Student: The site has a lone arginine among several acidic residues. What protein does it belong to?

Tutor: A predicted Nocardiopsis lipoprotein with a conserved Yx(FWY)xxD motif, possibly just one domain of it. Structures and outcomes here all come from computation, with nothing measured in an assay.

Student: The target sequence is: MRIRVTLAAAGALLALTACSAGGSGGAGAEPSAPAGAEPVGITLVESEVGTALADTQGRILYGFTKDKDAESVCEADCIATWPALTAAAGADGVELGEGLDAALLDTTERTDGVVQVVYNDWPLYYYVGDALAEESNGQGLDEEWFLVAPDGSLIRDLP

The starting minibinder, 81 residues long, is: MDEDEEIIIIIIIIIFNHLLHTILLMAKNKDGEEILREYFETMRKIIKRLKENGNDRLYEILRATHKRQIEIFEQLRRRRR

In silico complex, binder last:
Amino acid sequence: MRIRVTLAAAGALLALTACSAGGSGGAGAEPSAPAGAEPVGITLVESEVGTALADTQGRILYGFTKDKDAESVCEADCIATWPALTAAAGADGVELGEGLDAALLDTTERTDGVVQVVYNDWPLYYYVGDALAEESNGQGLDEEWFLVAPDGSLIRDLP
Amino acid sequence: MDEDEEIIIIIIIIIFNHLLHTILLMAKNKDGEEILREYFETMRKIIKRLKENGNDRLYEILRATHKRQIEIFEQLRRRRR
């Protein structure tokens, strides 16, 4: 009995997730979706520690206290658990919901050329431990990661 | 094969891949960063699907496993500076 199935099954998983589409198509449907058409949106949600920034799916966004001058220092294995909120079209591709300040919106270029959204000089991140909308499991981790308030300050309260 | 058995098999494969890639990440492998990011995101999506399908028992098991794996990885990251 040999355990050789893991690599093949992982490959099959990736193929299956690419096909979720519900719609009537025209003849000669495009084999892959065009790049970069999705809008990037930031909204407000209520969390256990107050009103905070989230994406349009309700995923909470974080700031990192070690970031300086609106530049991200979360690279390498850091970004694996704190993925950047990206905006390929730059700030013009970001839509701010009600209650957010457009004057605080900016972007920064990561070392790999990826454009990350910035709000009040805080580069914005997800936390992979937030599986469901409005979860804030990253709040206060290492005393370095915090939800962002509508005015762009970091929310230092703990749940 | 029913939906629950398929999900269990997927979870076992993902957990096994995580253990293997955790060792590789200790060697500062840039490809390991992307693989780990994909692993954590895949786990998050599976956890969400289990919640939506009402598979509460498997949801609780996978969610606890996912949280522990993230904690272990974060501890290793802190040691590396």

How do they meet?

Tutor: Through the binder's second and third helices. Its Phe40, Ile70 and Phe73 pack against two target stretches, Asp77 to Thr81 and Tyr127 to Val128. Around them, binder Glu41 forms a salt bridge with that arginine, Arg59, while binder Arg63, Arg78 and Arg80 pair with target Glu135, Asp142 and Asp77, respectively. Every replacement is in the binder, and each design is made from and compared with the best so far.

Student: What happens with arginine 37 to leucine and arginine 63 to aspartate?

Tutor: The design ranks far worse, with no reliable pose. Arg37 lies against target Ala80, and Arg63 pairs with target Glu135. Aspartate would turn that attraction into repulsion, a plausible cause, though either replacement could contribute.

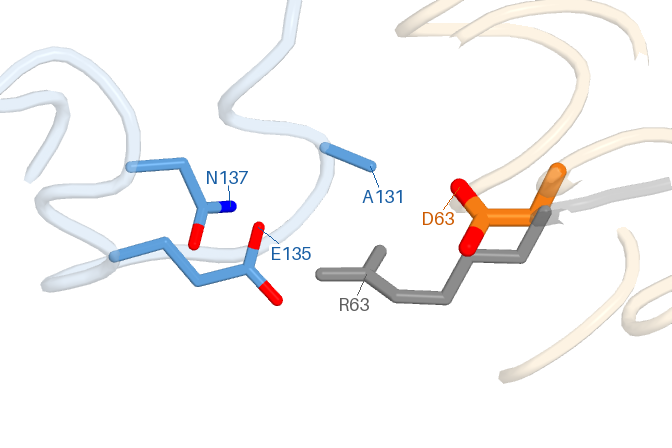
Arginine 63 to aspartate, overlaid on the earlier pose near target Ala131, Glu135 and Asn137, with the old side chain gray, the new orange and target residues blue. Here and below, any dashes link polar atoms that lie close in one sampled model; the description keeps to bonds found in a majority of the models.

Student: And isoleucine 10 to leucine with arginine 78 to threonine?

Tutor: It ranks about the same, so neither is kept. Position 10 has no steady target contact either way. The pose shifts, and the short, neutral Thr78 only grazes target Asp142, suggesting that this salt bridge is dispensable.

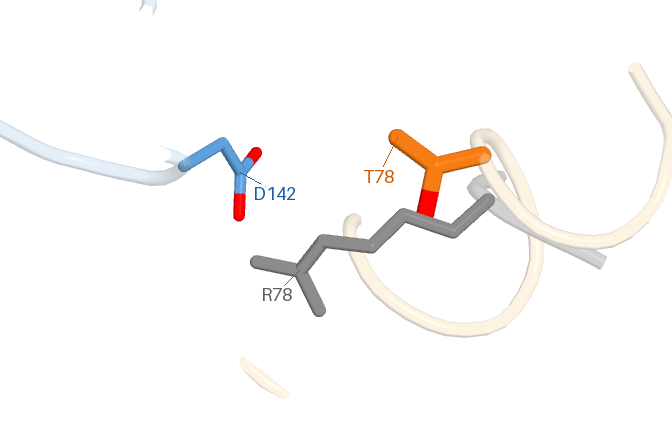
Arginine 78 to threonine beside target Asp142.

Student: What about isoleucine 14 to threonine, phenylalanine 16 to tryptophan and tyrosine 59 to asparagine?

Tutor: Predicted binding is far weaker, and the placement becomes uncertain. Binder Ile14 and Phe16 have no stable hold on the target, and binder Tyr59 just brushes target Leu132. These contacts don't explain the loss; the binder's own packing may suffer.

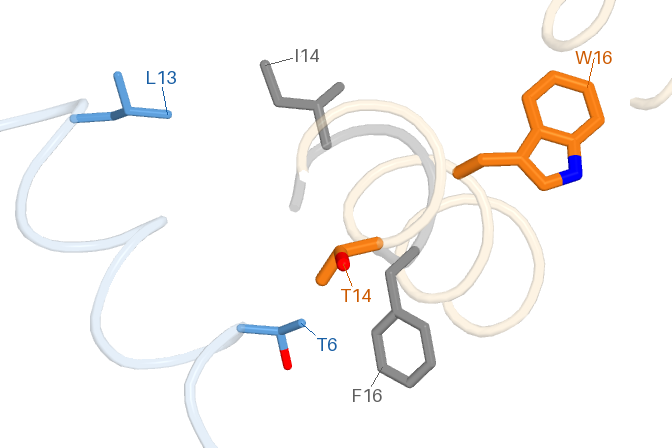
Phenylalanine 16 to tryptophan and isoleucine 14 to threonine, overlaid on the earlier pose near target Thr6 and Leu13.

Student: Isoleucine 10 to valine, isoleucine 70 to tyrosine and arginine 80 to leucine?

Tutor: These are expected to reduce affinity greatly, and no dependable pose emerges. Ile70 fits against target Tyr127 and Val128, where a bulky ring may not fit, and leucine cannot replace Arg80's salt bridge to target Asp77. Either could account for it.

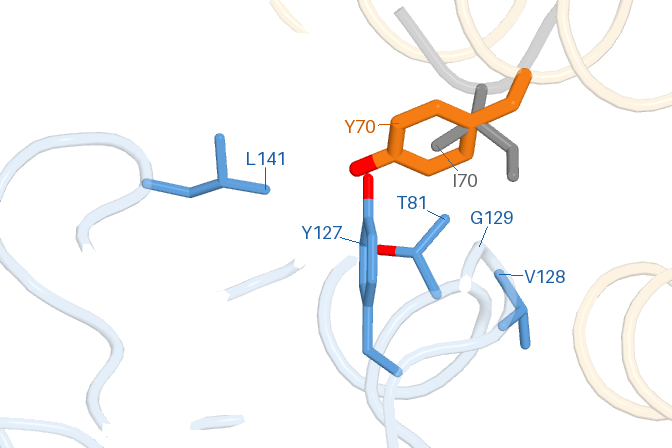
Isoleucine 70 to tyrosine, overlaid on the earlier pose near target Thr81, Tyr127 and Val128.

Student: How does isoleucine 10 to threonine fare with asparagine 55 to phenylalanine?

Tutor: It ranks better and becomes the best design so far, so both carry forward. The pose shifts, but neither position, in the first helix or in a loop, contacts the target steadily before or after. The benefit may be indirect.

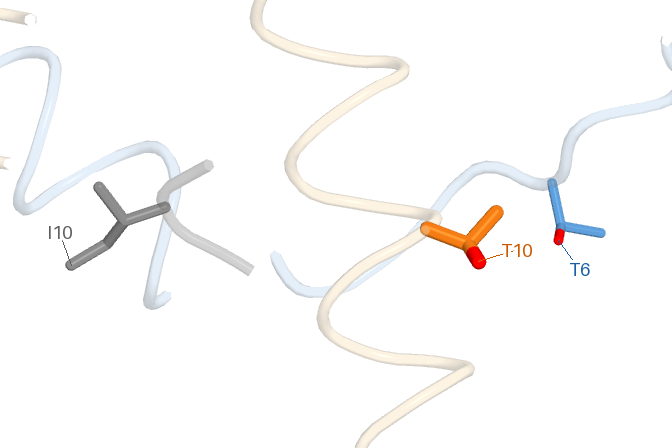
Isoleucine 10 to threonine near target Thr6, with the old binder overlaid on the new pose.

Student: What follows from phenylalanine 40 to asparagine and arginine 44 to isoleucine?

Tutor: Much weaker predicted binding, without a trustworthy pose. Phe40 covers target Thr81 and Val128, nonpolar surface that a small amide would cover poorly. Arg44 sits close to the like-charged target Arg59, but also packs against it and against Val128, Asp130 and Ala131. Isoleucine removes the repulsion, yet probably lacks the reach.

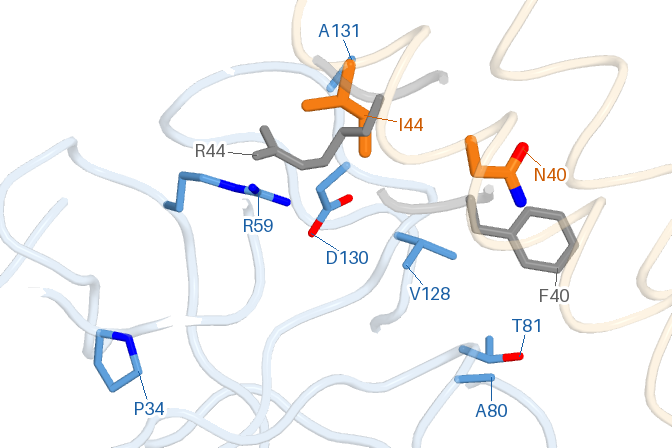
Arginine 44 to isoleucine and phenylalanine 40 to asparagine near target Arg59, Thr81, Val128 and Ala131.

Student: And isoleucine 46 to phenylalanine with glutamate 74 to phenylalanine?

Tutor: This design ranks far worse and has no settled placement. Glu74 is near the negative target Asp142, but it packs on target Thr81 and hydrogen-bonds to it, a bond phenylalanine cannot make. Ile46 makes no lasting target contact, though a ring there could crowd the binder itself.

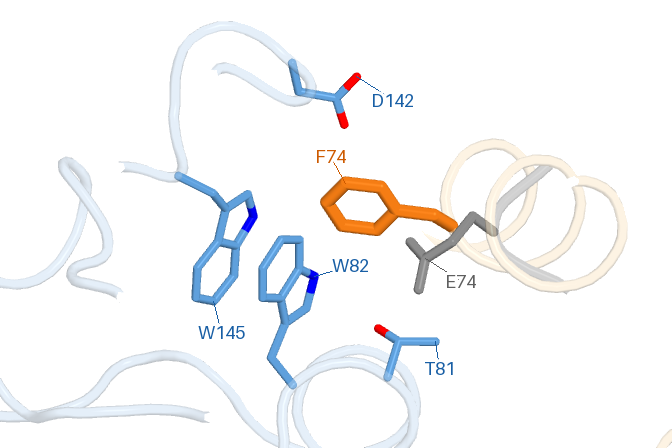
Glutamate 74 to phenylalanine near target Thr81, Trp82 and Asp142.

Student: Isoleucine 14 to lysine, arginine 37 to glycine and arginine 63 to tyrosine?

Tutor: Expected affinity falls sharply, and the pose is unresolved. Glycine removes the side chain lying on target Ala80 and tends to loosen helices, while tyrosine gives up the salt bridge to target Glu135. Lys14 also brings charge into a hydrophobic stretch of the binder, so the causes can't be separated.

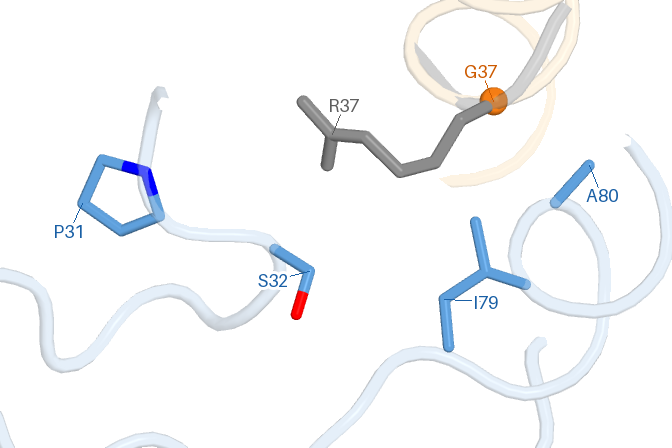
Arginine 37 to glycine, overlaid on the earlier pose near target Ile79 and Ala80.

Student: What about phenylalanine 40 to isoleucine, isoleucine 70 to valine and phenylalanine 73 to tyrosine?

Tutor: The design is predicted to bind far more weakly, with no convincing pose. All three lie in the central packing. Positions 40 and 70 shrink beside target Val128, and position 73 gains a hydroxyl where its ring meets target Asp77, Ala80 and Thr81. This patch seems to need a close fit.

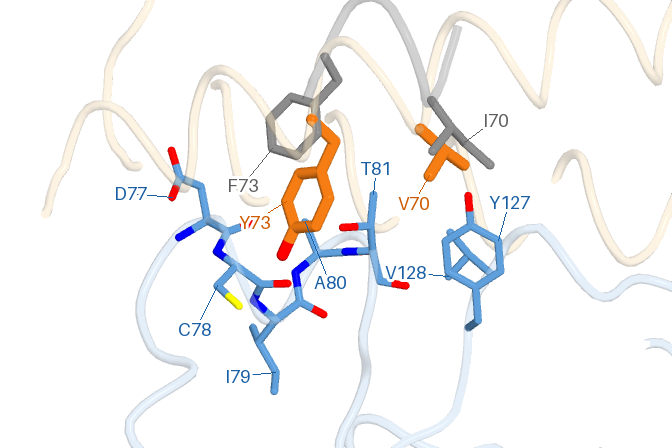
Isoleucine 70 to valine and phenylalanine 73 to tyrosine, overlaid on the earlier pose near target Asp77, Thr81, Tyr127 and Val128.

Student: Arginine 44 to methionine, isoleucine 70 to valine and arginine 78 to glutamate?

Tutor: It ranks far worse, and its placement is unreliable. Methionine lacks Arg44's polar tip beside target Asp130, and valine offers less surface to target Tyr127 and Val128. Glu78 would face target Asp142 with the same charge, which may cost more than simply losing the bridge.

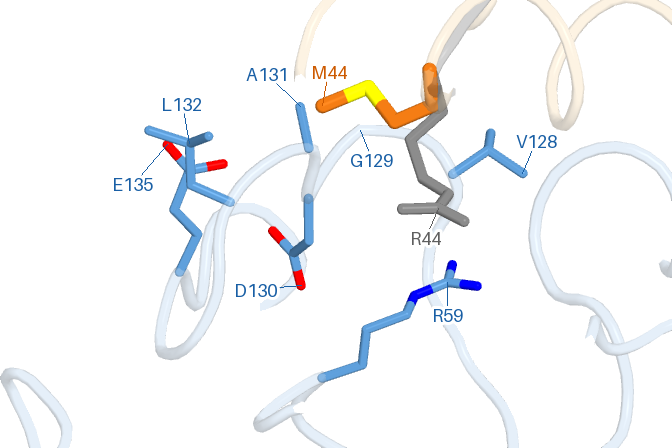
Arginine 44 to methionine, overlaid on the earlier pose near target Arg59, Val128, Asp130 and Ala131.

Student: What comes of phenylalanine 16 to tyrosine and glutamate 33 to glutamine?

Tutor: Predicted affinity is essentially unchanged, and neither is kept. Position 16 still has no regular target contact. As the pose shifts, position 33 moves from target Ala76 to Asp77, so its negative charge appears unnecessary.

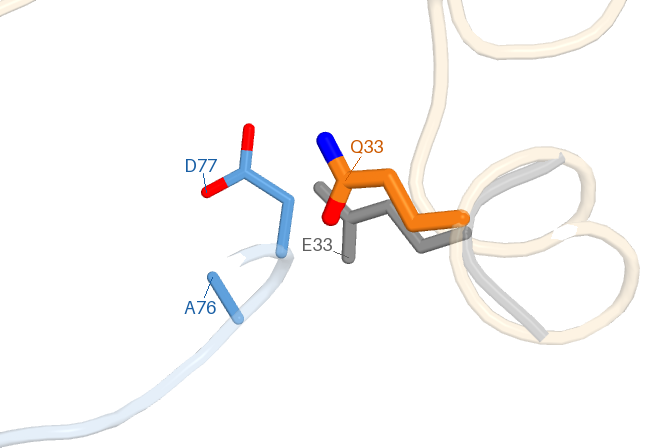
Glutamate 33 to glutamine near target Ala76 and Asp77, with the old binder overlaid on the new pose.

Student: And phenylalanine 16 to threonine, threonine 42 to tyrosine and arginine 63 to asparagine?

Tutor: They are expected to reduce affinity heavily, leaving the pose in doubt. Of the original residues, only Arg63 steadily engages the target, through Glu135. Aspartate, tyrosine and asparagine at 63 all appear in poor designs, which points to that salt bridge, although each comes with other replacements.

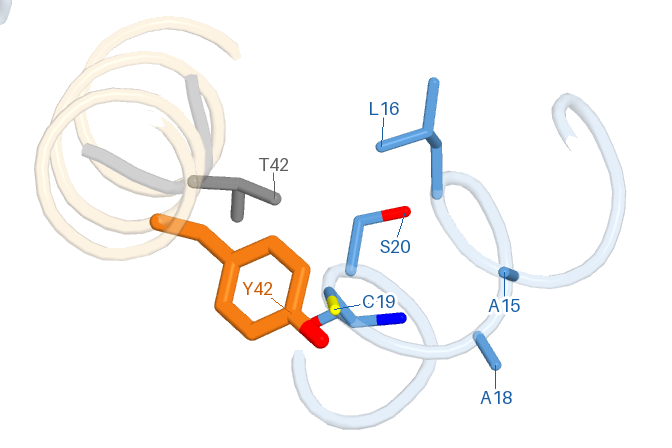
Threonine 42 to tyrosine, overlaid on the earlier pose near target Leu16, Cys19 and Ser20.

Student: Glutamate 41 to histidine, glutamate 74 to arginine and arginine 80 to tyrosine?

Tutor: The design ranks far worse, with no credible pose. It removes the partners for the salt bridges to target Arg59 and Asp77, and alters the hydrogen-bond partner of target Thr81. Arg74 might attract target Asp142, but any such gain fails to rescue the design.

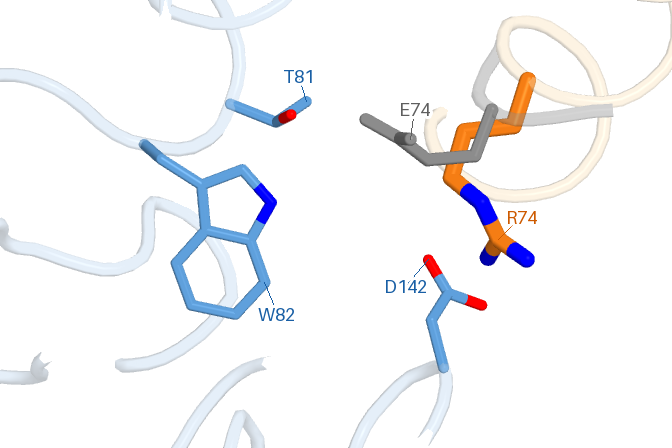
Glutamate 74 to arginine, overlaid on the earlier pose near target Thr81, Trp82 and Asp142.

Student: How about phenylalanine 40 to methionine with arginine 81 to lysine?

Tutor: Binding is predicted to be far weaker, and no firm pose appears. Arg81 ends the binder and has no steady target contact, so suspicion falls on position 40. As with asparagine and isoleucine, methionine probably cannot match a flat ring against target Thr81 and Val128.

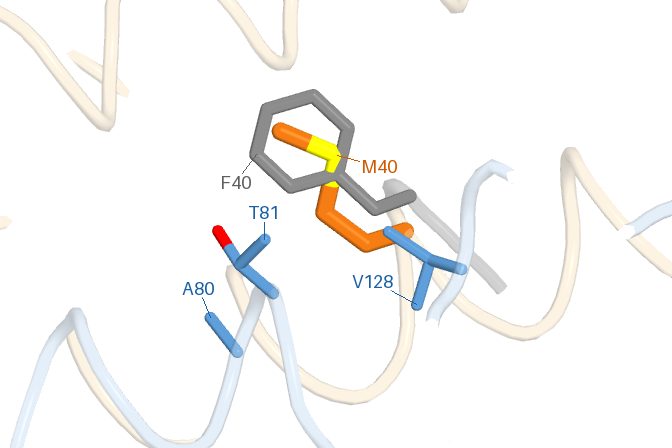
Phenylalanine 40 to methionine near target Ala80, Thr81 and Val128.

Student: Tyrosine 39 to phenylalanine, lysine 51 to histidine and arginine 78 to lysine?

Tutor: This is predicted to bind more tightly, and all three pass into the best design so far. His51 rests on target Leu132 as lysine does, Lys78 preserves the salt bridge to target Asp142, and position 39 stays out of steady contact. A mostly neutral ring may suit leucine better, but the similar contacts leave the gain unexplained.

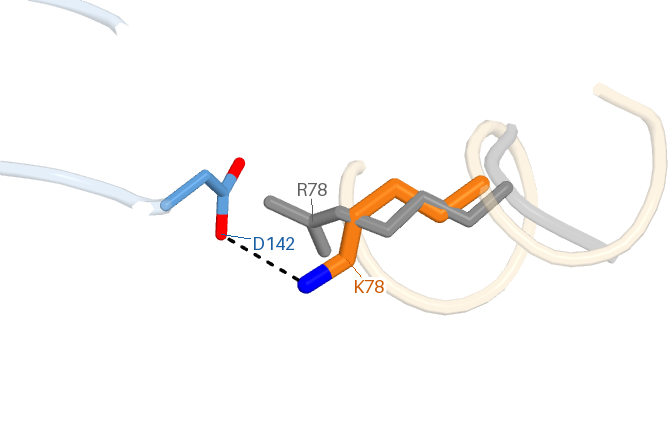
Arginine 78 to lysine beside target Asp142, with the old binder overlaid on the new pose.

Student: Isoleucine 7 to glutamate, glutamate 33 to phenylalanine and lysine 67 to methionine?

Tutor: Together they are expected to enhance affinity, and they carry forward as the best design so far. Phe33 covers target Asp77 as well as Ala76. Met67 packs on target Gly129, where lysine has no steady contact, and position 7 has none either way. In the shifted pose, binder Arg37 reaches target Pro83, though binder Ile70 leaves Thr81 and binder Glu34 nears the like-charged Asp112. Broader packing may explain the gain, but no replacement can be credited alone.

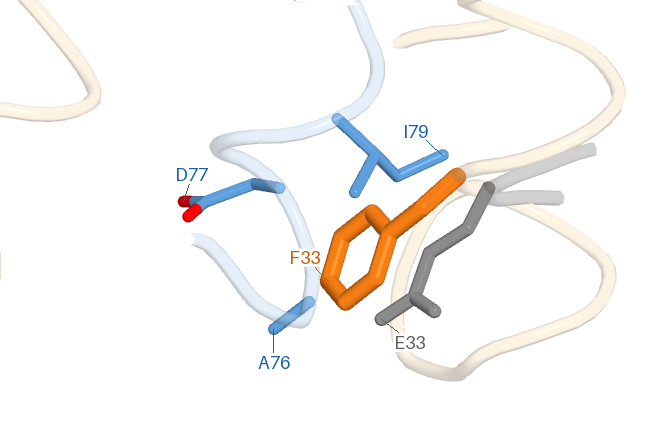
Glutamate 33 to phenylalanine near target Ala76, Asp77 and Ile79, with the old binder overlaid on the new pose.

Student: What happens with glutamate 41 to arginine and arginine 80 to asparagine?

Tutor: It ranks far worse. The salt bridges to target Arg59 and Asp77 disappear, and Arg41 lies on target Pro31 instead. The binder shifts, with Arg37 hydrogen-bonding to the backbone of target Ala29 and Arg44 pairing with target Glu30. These new contacts apparently don't compensate, and binder Phe40 also loses target Thr81.

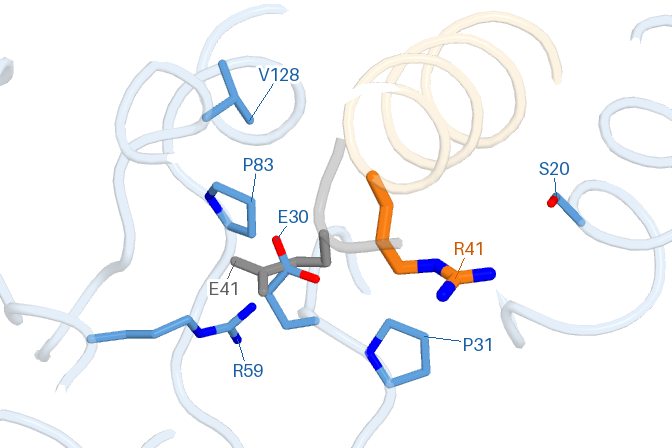
Glutamate 41 to arginine near target Glu30, Pro31, Arg59 and Val128.

Student: And aspartate 4 to glutamate with glutamate 41 to arginine?

Tutor: Predicted binding is much weaker here too. Position 4 loses only a glancing contact with target Met1. Arg41 gives up target Arg59 and Val128 and merely skims Pro31, while the shift pulls binder Phe40 off target Thr81. With Arg80 retained and the other replacement so mild, charge reversal opposite Arg59 is the likely cause.

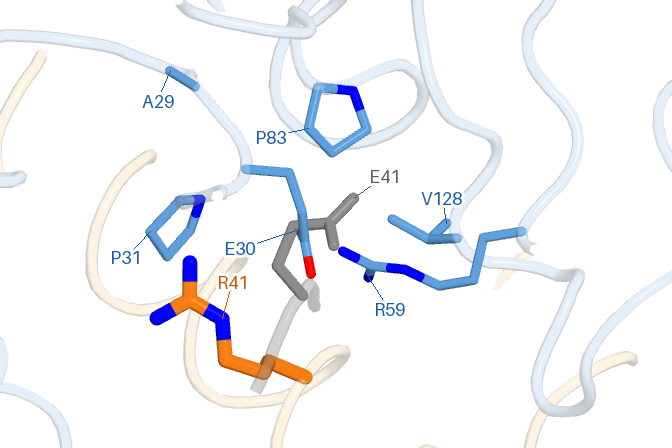
Glutamate 41 to arginine near target Ala29, Pro31, Arg59 and Val128.

Student: Phenylalanine 16 to glutamine, glutamate 34 to glutamine and glutamate 41 to arginine?

Tutor: The design ranks far worse and lacks a reliable pose. Gln34 should relieve repulsion from target Asp112, but Arg41 again puts a positive charge opposite target Arg59, which could outweigh that. Gln16 may contribute too.

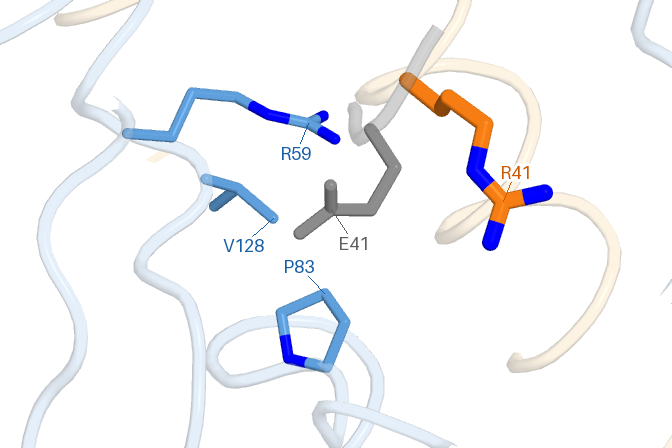
Glutamate 41 to arginine near target Arg59, Pro83 and Val128.

Student: Which design is best overall?

Tutor: The one with Glu7, Thr10, Phe33, Phe39, His51, Phe55, Met67 and Lys78. It ranks far better than the start, and its interface is confidently predicted. Its sequence is: MDEDEEEIITIIIIIFNHLLHTILLMAKNKDGFEILREFFETMRKIIKRLHENGFDRLYEILRATHMRQIEIFEQLRKRRR

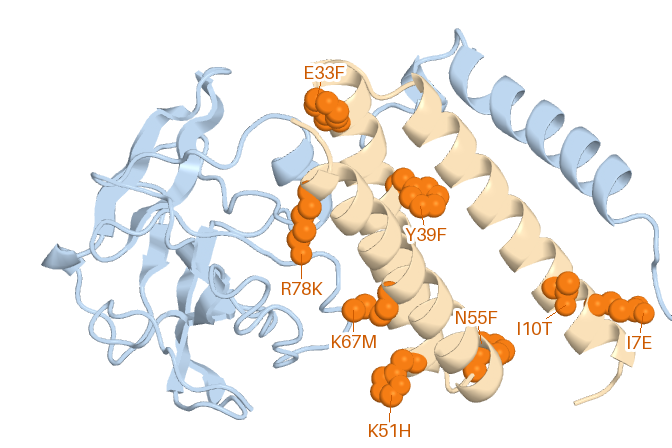
The final complex, with the target pale blue, the binder pale orange and side chains that differ from the start as orange spheres.

Student: So what does this target want from a binder?

Tutor: The predictions favor a close-fitting hydrophobic center, with binder Phe40, Ile70 and Phe73 against target Ala80, Thr81, Tyr127 and Val128. Around it, they favor binder Glu41 opposite target Arg59, Glu74 bonding to Thr81, Arg80 facing Asp77, and long arginines at 37 and 44. Arg63 also seems worth keeping, although its bridge to target Glu135 is not among the final contacts.

The edges look more flexible. Binder Phe33, His51 and Met67 add or maintain packing in improved designs, and position 78 accepts lysine or threonine. The predictions argue against resizing the central side chains, putting glycine in the second helix, or placing like charges opposite target Arg59, Glu135 or Asp142 at binder positions 41, 63 or 78. Since replacements always come in groups, each preference remains an inference.